# Nanobody variants against a DUF1492 domain-containing protein

Target, a DUF1492 domain-containing protein: MTKKELQRIYLLDLRISADIKELEKLNSLKYSIRSPSDFGEKVQSSVRNDNDLIEKIVDLETKINRNISELINLREDYKKKISDVDEEYGILLNLRYIQCLKWHEIAKIMHRSVEMIYKMHGKALNLIKDL

Starting nanobody, numbered sequentially along the chain: AVQLQASGGGFVQPGGSLRLSCAASGFLFSLYAMGWFRQAPGKEREFVSAISPGTGETYYADSVKGRFTISRDNSKNTVYLQMNSLRAEDTATYYCAAKAGVFPLILEDADYWGQGTQVTVSS

The predicted pose of the binder on its target:
Amino acid sequence: MTKKELQRIYLLDLRISADIKELEKLNSLKYSIRSPSDFGEKVQSSVRNDNDLIEKIVDLETKINRNISELINLREDYKKKISDVDEEYGILLNLRYIQCLKWHEIAKIMHRSVEMIYKMHGKALNLIKDL
Amino acid sequence: AVQLQASGGGFVQPGGSLRLSCAASGFLFSLYAMGWFRQAPGKEREFVSAISPGTGETYYADSVKGRFTISRDNSKNTVYLQMNSLRAEDTATYYCAAKAGVFPLILEDADYWGQGTQVTVSS
């Protein structure tokens, strides 16, 4: 398992989170456009924008669902590959790439300096490099 | 507007049980990781339990494993914490929290926080 694959898990979670937030914004706008309004222009605009907005919502939902499925598969593959890693390095990889902790938080939990955590991370990546 | 309203706290004797509820509104609840945190007076807020969206995978702090059970009901937009075999050290304000995404809500990096409900365990 490569560092690039581990980074993809992290980046994919960030994308999913951002896309969920965007979906919530689009859904809120959908209700605003469809609501009765004191401004007639908003009603006319909502009719034209409604089809475009619905299409964006459906596209984003599809993208979110695909990315969630991919993340679940990558996460299951990741768990299998790290199961044979030495316990302390396996804990580090889990905290970093499954739980998405920052380096200083990992250092606090593991009772290590941040410098030591960086060194251990490099060794952990070498241990999983060929998996 | 986003709301997370925790309830079900109260006064209980050691060994007793409580069930906390957290009703959510204003966000796509089924796509959010949900969690419970607690803070006792003079202490840092600490992780208690989390439940993932989708599969419903559950996570517990070591101090509560075997005694607490987290669950969720997406049809009611509600997350629960069943607390059994309560101890004096469980006395705290309990907060529910929500974070968009698949990863468990173990850190205090939630998107939304509830106001909390008080749990007091005393003889």
């Amino acid at each position: 398992m490569t560092k690039k694959e581990l980074q993809r898990i992290y980046l994919l979670d960030l994308r999913i989170s951002a896309d969920i937030k965007e979906l919530e914004k689009l859904n809120s706008l959908k209700y605003s456009i469809r609501s009765p309004s004191d401004f007639g222009e908003k009603v006319q605009s909502s009719v034209r924008n409604d089809n475009d907005l619905i299409e964006k919502i459906v596209d984003l939902e599809t993208k979110i669902n695909r990315n969630i499925s991919e993340l679940i598969n990558l996460r299951e593959d990741y768990k299998k590959k790290i199961s044979d890693v030495d316990e302390e390095y396996g804990i580090l990889l889990n905290l970093r790439y499954i739980q998405c902790l920052k380096w200083h938080e990992i250092a606090k939990i593991m009772h290590r300096s941040v410098e030591m955590i960086y060194k251990m991370h490099g060794k952990a990546l070498n241990l999983i490099k060929d998996l | 507007a986003v709301q997370l309203q925790a309830s079900g706290g109260g006064f209980v004797q050691p060994g007793g049980s409580l069930r906390l509820s957290c009703a959510a509104s204003g966000f796509l609840f089924s796509l959010y990781a949900m969690g419970w945190f607690r803070q006792a007076p003079g202490k840092e807020r600490e992780f208690v339990s989390a439940i993932s969206p989708g599969t419903g995978e559950t996570y517990y702090a070591d101090s509560v494993k075997g005694r607490f059970t987290i669950s969720r009901d997406n049809s009611k937009n509600t997350v629960y914490l069943q607390m059994n075999s309560l101890r004096a050290e469980d006395t705290a304000t309990y907060y529910c929290a929500a974070k968009a995404g698949v990863f468990p809500l173990i850190l205090e990096d939630a998107d939304y926080w509830g106001q909390g409900t008080q749990v007091t365990v005393s003889s």

All structures and binding outcomes here are computed predictions, with no experimental measurements behind them.

Design 1. On this prediction, Y32→F would make binding weaker than in the starting nanobody, which remains the current lead. Y32 in CDR1 lies against target I20 and E24 and hydrogen-bonds to E24. Phenylalanine keeps the ring but lacks the hydroxyl, which suggests that the hydrogen bond matters. The variant cannot be placed reliably on the target, so its own contacts are unknown.

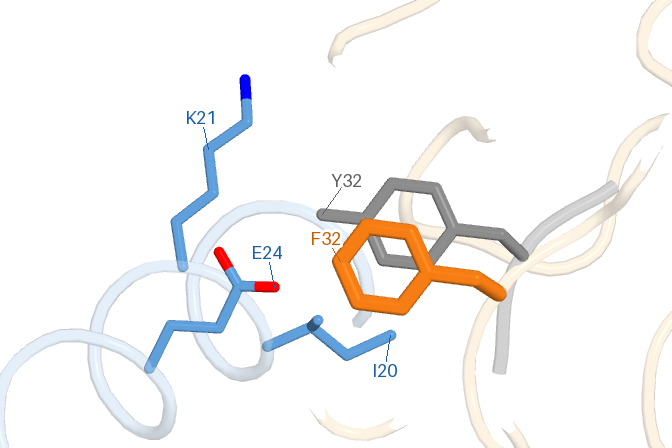
Y32→F beside target I20, K21 and E24, with the old side chain in gray, the new one in orange and target residues in blue. The close-ups each come from a single predicted structure, whose polar contacts are dashed; a bond that most other predictions lack is treated as absent in the text.

Design 2. For the L31→M/A100→T variant, predicted affinity falls relative to the current lead. L31 in CDR1 and A100 in CDR3 both touch target I20, and A100 also sits against target S17, hydrogen-bonding to it through the backbone. Branched threonine may crowd this close approach to the helix. However, no dependable bound structure emerges, and either mutation could be responsible.

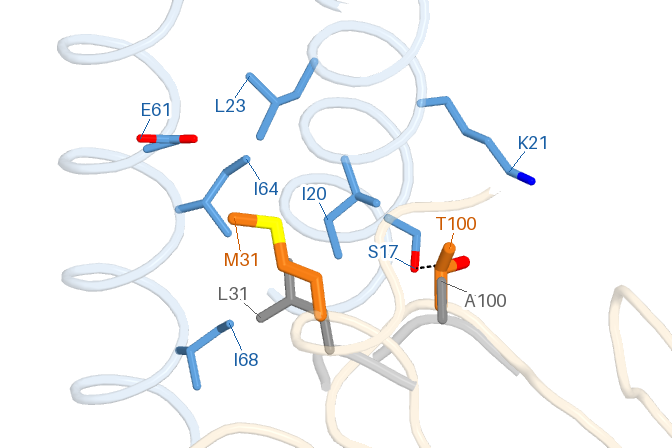
L31→M/A100→T with nearby target residues, including S17, I20, I64 and I68.

Design 3. In the Y32→Q/V102→K variant, the modelled interaction with the target is weakened. Glutamine removes the ring that covers target I20 and E24, while lysine brings a charge to the CDR3 position where valine meets the hydrophobic target residues I68 and L71. Both changes are plausibly costly, but their effects cannot be separated and the variant's placement is uncertain.

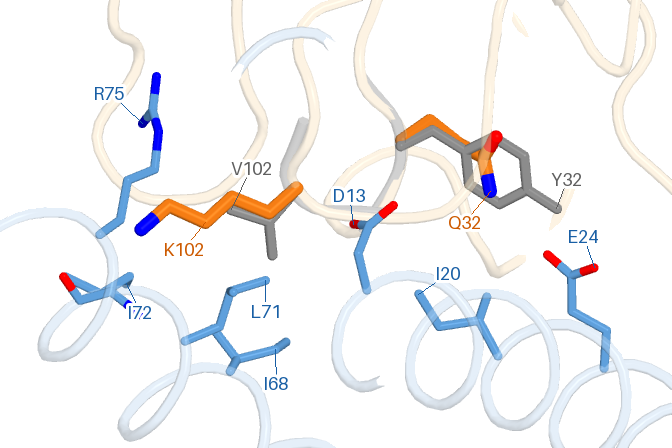
Y32→Q/V102→K laid onto the current lead's pose, near target I20, E24, I68 and L71.

Design 4. For the E57→Y variant, the interface is predicted to bind worse. E57 in CDR2 forms salt bridges with target R75 and K79. Neutral tyrosine cannot pair with these positive charges in the same way, so lost charge complementarity is the likely cause. The model gives no trustworthy picture of where the tyrosine would sit.

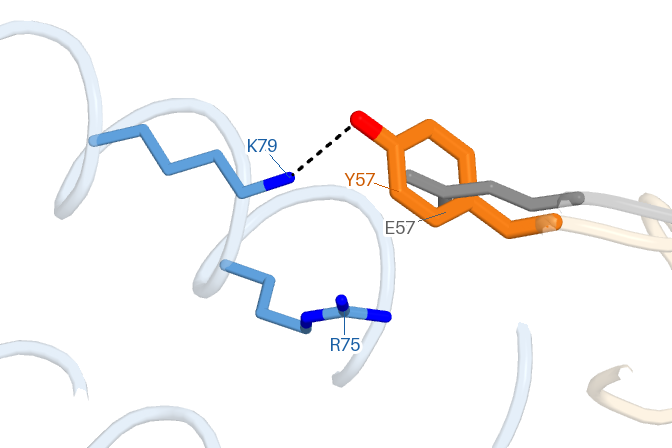
E57→Y beside target R75 and K79.

Design 5. Per the model, L107→Y probably does not alter affinity for the target. L107 in CDR3 rests on target L101 and E105. Tyrosine keeps those contacts, reaches target C100 and hydrogen-bonds to the backbone of C100 and L101. The contacts do not explain why these additions bring no net gain, and the mutation is not carried forward.

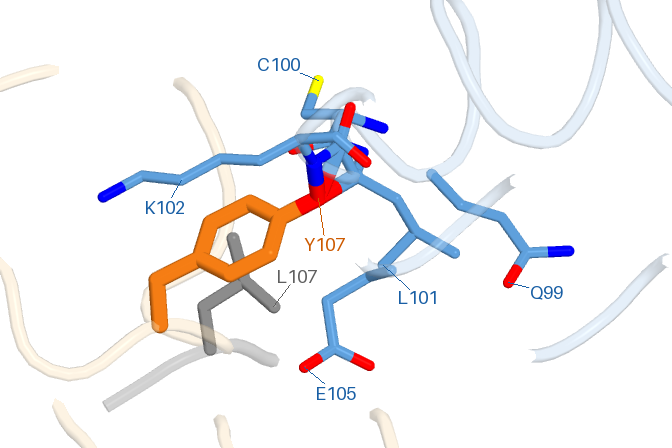
L107→Y beside target Q99, C100, L101, K102 and E105.

Design 6. Should L28→R be made, recognition of the target is expected to deteriorate. L28 in CDR1 leans on target L23 and E24, and its backbone hydrogen-bonds to E24. Arginine might seem a good partner for that glutamate, yet the variant finds no convincing binding position. A long, charged side chain is probably a poor substitute for leucine against the nonpolar L23.

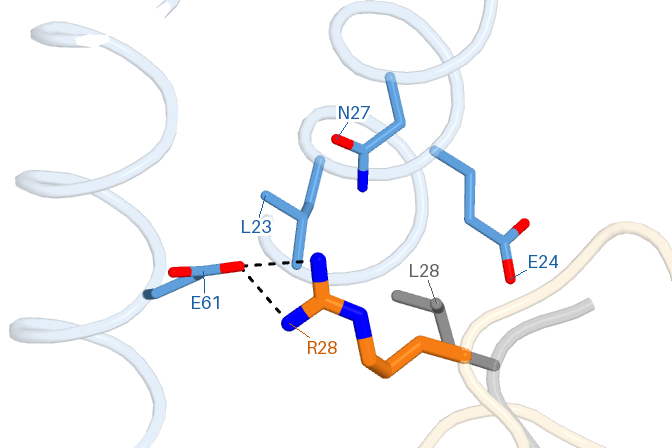
L28→R beside target L23, E24, N27 and E61.

Design 7. On this prediction, A100→I would make binding weaker. The alanine methyl group fits against target S17 and I20, close enough for the binder's backbone to hydrogen-bond to S17. Isoleucine offers more hydrophobic surface but probably needs more room than the helix leaves. This is inferred from the alanine contacts, since the variant's geometry is unresolved.

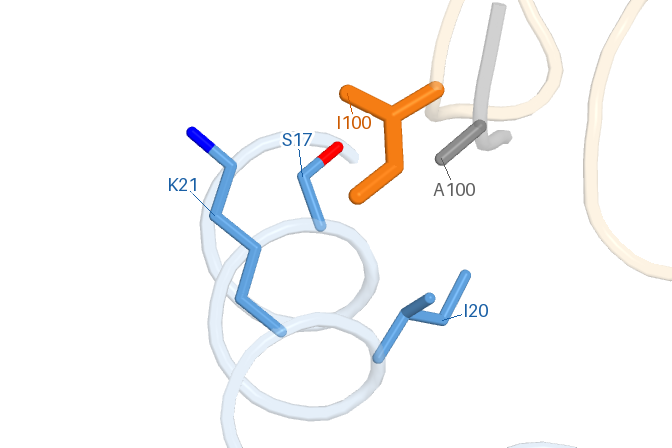
A100→I beside target S17, I20 and K21.

Design 8. For the V102→D variant, computed affinity falls relative to the current lead. V102 contacts target I68 and L71 while its backbone hydrogen-bonds to target D13. No reliable complex is obtained with aspartate. In the same position, it would put a carboxylate against hydrophobic side chains and near another acid, so both desolvation and charge repulsion may count against it.

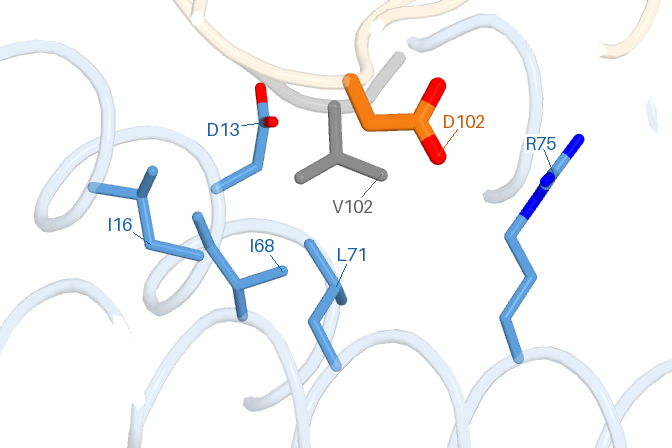
V102→D laid onto the current lead's pose, near target D13, I16, I68, L71 and R75.

Design 9. In the A100→Q variant, the predicted interaction is weakened. Glutamine is more flexible and more polar than isoleucine, but it too leaves the binding position in doubt. With such different side chains faring alike, size looks like the shared problem in the space that alanine occupies beside target S17 and I20.

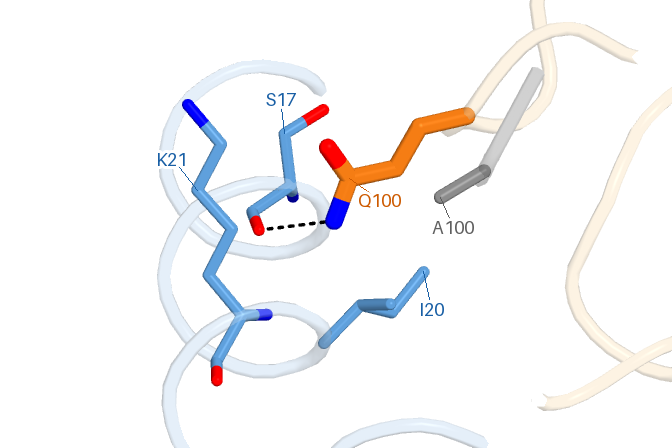
A100→Q beside target S17, I20 and K21.

Design 10. For the L107→S variant, the interface is predicted to bind better. Leucine lies against target L101 and E105, whereas serine keeps only the contact with E105, so added contact at this position does not account for the gain. A small side chain may let CDR3 settle more comfortably beside this partly charged surface. L107→S is carried forward, and this design becomes the current lead.

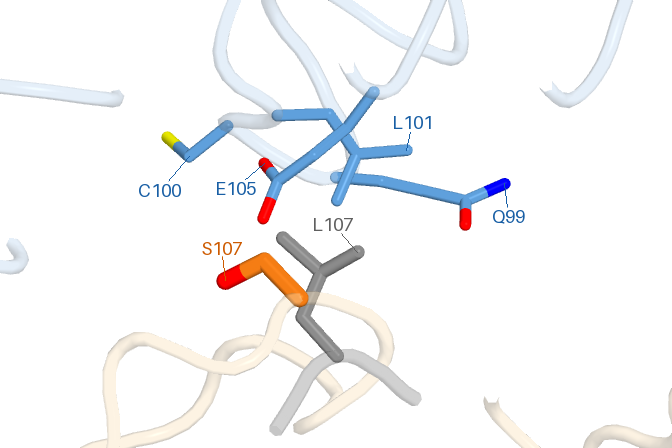
L107→S beside target Q99, C100, L101 and E105.

Design 11. Per the model, F103→V probably boosts affinity for the target, and by a large margin. In the current lead, F103 in CDR3 touches target I9, Y10, D13, L71, R75 and C100. Valine retains only D13 and C100, but its backbone now hydrogen-bonds to D13. One reading is that the bulky ring holds the loop away, while valine lets the main chain approach the carboxylate. This design, carrying F103→V/L107→S, becomes the current lead.

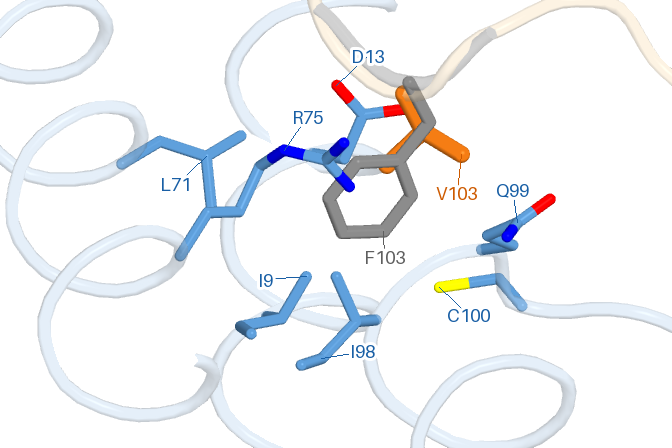
F103→V with surrounding target residues, including I9, D13, L71, R75 and C100.

Design 12. Should A100→Q be made in this new lead, recognition of the target is expected to deteriorate sharply. A100 still nestles against target S17 and I20 with its backbone bonded to S17, and glutamine again yields no credible bound arrangement. The mutations further along CDR3 apparently do not relax the size limit here.

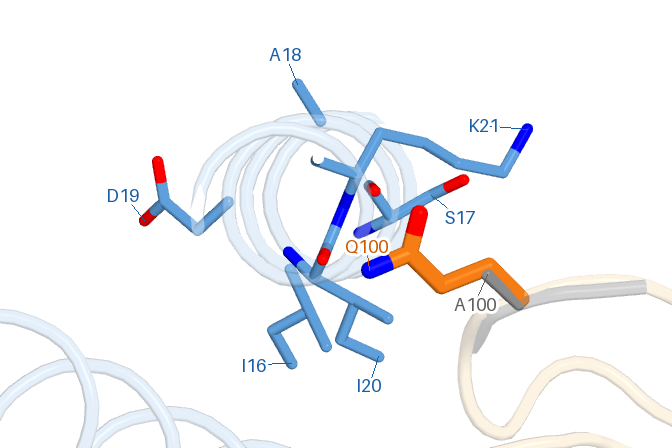
A100→Q laid onto the current lead's pose, along target residues I16 to K21.

Design 13. On this prediction, L28→N/V102→R would make binding much weaker. N28 keeps the backbone hydrogen bond to target E24 but loses leucine's packing against target L23 and E24. R102 keeps the backbone bond to target D13 and still touches target I68 and L71, although it brings a charge to that hydrophobic patch, near target R75. The lost packing, the poorly placed charge or both could explain the drop.

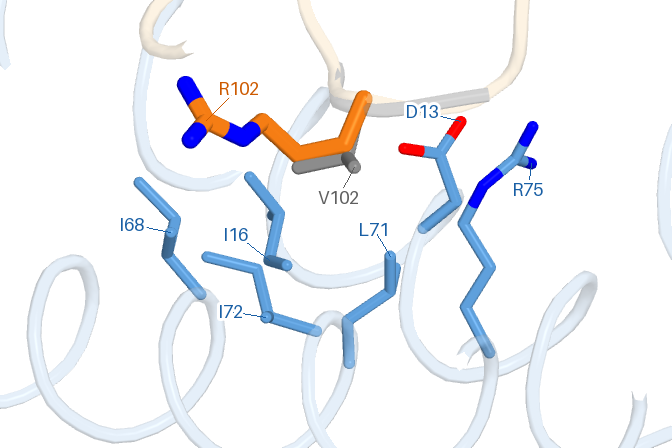
The V102→R mutation beside target D13, I68, L71, I72 and R75.

Design 14. For the V102→L variant, predicted affinity stays level with the current lead. Leucine preserves the backbone bond to target D13 and the contacts with target I68 and L71, and it extends to target I72. Binder P104 also gains a contact with target Q99. The patch seems to accept a larger aliphatic residue without rewarding it, so valine stays.

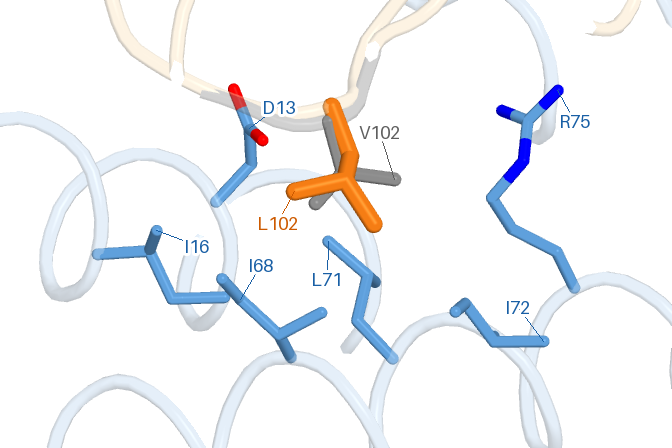
V102→L beside target D13, I68, L71 and I72.

Design 15. In the S107→A variant, the modelled interaction is preserved. In this comparison, serine and alanine both only graze target L101 and E105. Losing the hydroxyl has no clear cost, which suggests that serine's advantage over leucine comes mainly from its small size. The current lead keeps S107.

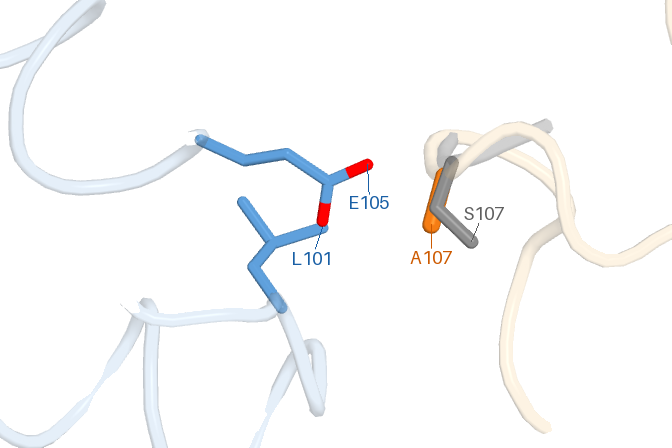
S107→A beside target L101 and E105.

Design 16. For the L31→Y/V102→I variant, the interface is predicted to bind no differently. Y31 maintains leucine's contact with target I20, adds target I64 and I68, and hydrogen-bonds to target N65. I102 keeps valine's interactions and reaches target I72. The pair is tolerated, but as in designs 5 and 14, a broader footprint brings no clear benefit. Neither mutation is carried forward.

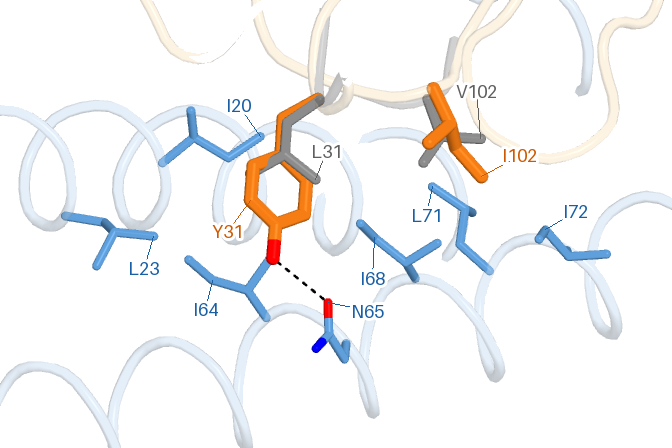
L31→Y/V102→I beside target I20, I64, N65, I68, L71 and I72.

Design 17. Per the model, G54→V/E108→D probably boosts affinity for the target. G54 in CDR2 has no consistent contact with the target, whereas valine lays a nonpolar side chain against target I72. Binder position 108 in CDR3 only brushes target E105, whether it holds glutamate or aspartate. The new hydrophobic contact is a plausible contributor, but neither mutation is tested alone, so the gain belongs to the pair. Both are kept.

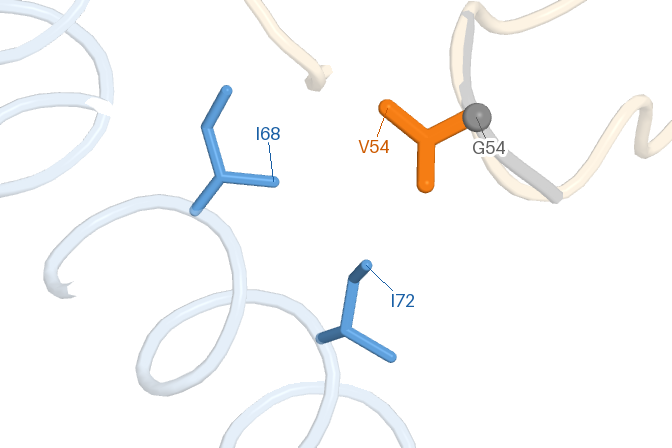
The G54→V mutation beside target I68 and I72.

Design 17 is the best overall. It carries G54→V/F103→V/L107→S/E108→D, has a confidently modelled interface and is predicted to bind far better than the starting nanobody.

Final sequence: AVQLQASGGGFVQPGGSLRLSCAASGFLFSLYAMGWFRQAPGKEREFVSAISPVTGETYYADSVKGRFTISRDNSKNTVYLQMNSLRAEDTATYYCAAKAGVVPLISDDADYWGQGTQVTVSS

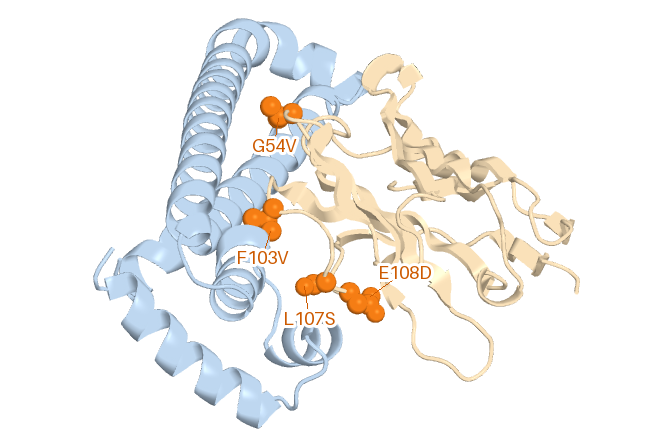
The final complex, with the target in pale blue, the binder in pale orange and the side chains of G54→V/F103→V/L107→S/E108→D as orange spheres.

The predictions favor a CDR3 whose compact side chains let its backbone reach the target helix bearing D13 and S17. Binder position 100 does best as alanine, against target S17 and I20. Position 102 suits an aliphatic residue facing target I68 and L71, where valine is enough and leucine does about as well. Position 103 strongly favors valine over phenylalanine, with a backbone hydrogen bond to target D13. Position 107 favors a small residue: serine hydrogen-bonds to target E105 in the final model, although alanine matches it in design 15.

Around this loop, the predictions favor binder L28 against target L23, the Y32 hydroxyl paired with target E24, and acidic E57 between target R75 and K79. They also favor V54 against target I72, tested only together with D108. The final model further pairs binder Y59 with target R75, binder D111 with target K21 and framework E44 with target K108, but no mutation tests their importance.

The changes to avoid, on these predictions, are larger residues at binder position 100, a return to phenylalanine at 103, and loss of L28, Y32 or E57. Charge at 102 also looks unfavorable, directly so for aspartate and only in double mutants for lysine and arginine. Extra contacts alone are a poor guide for this target: several larger side chains add them without improving predicted binding, while the largest gain comes from making a side chain smaller.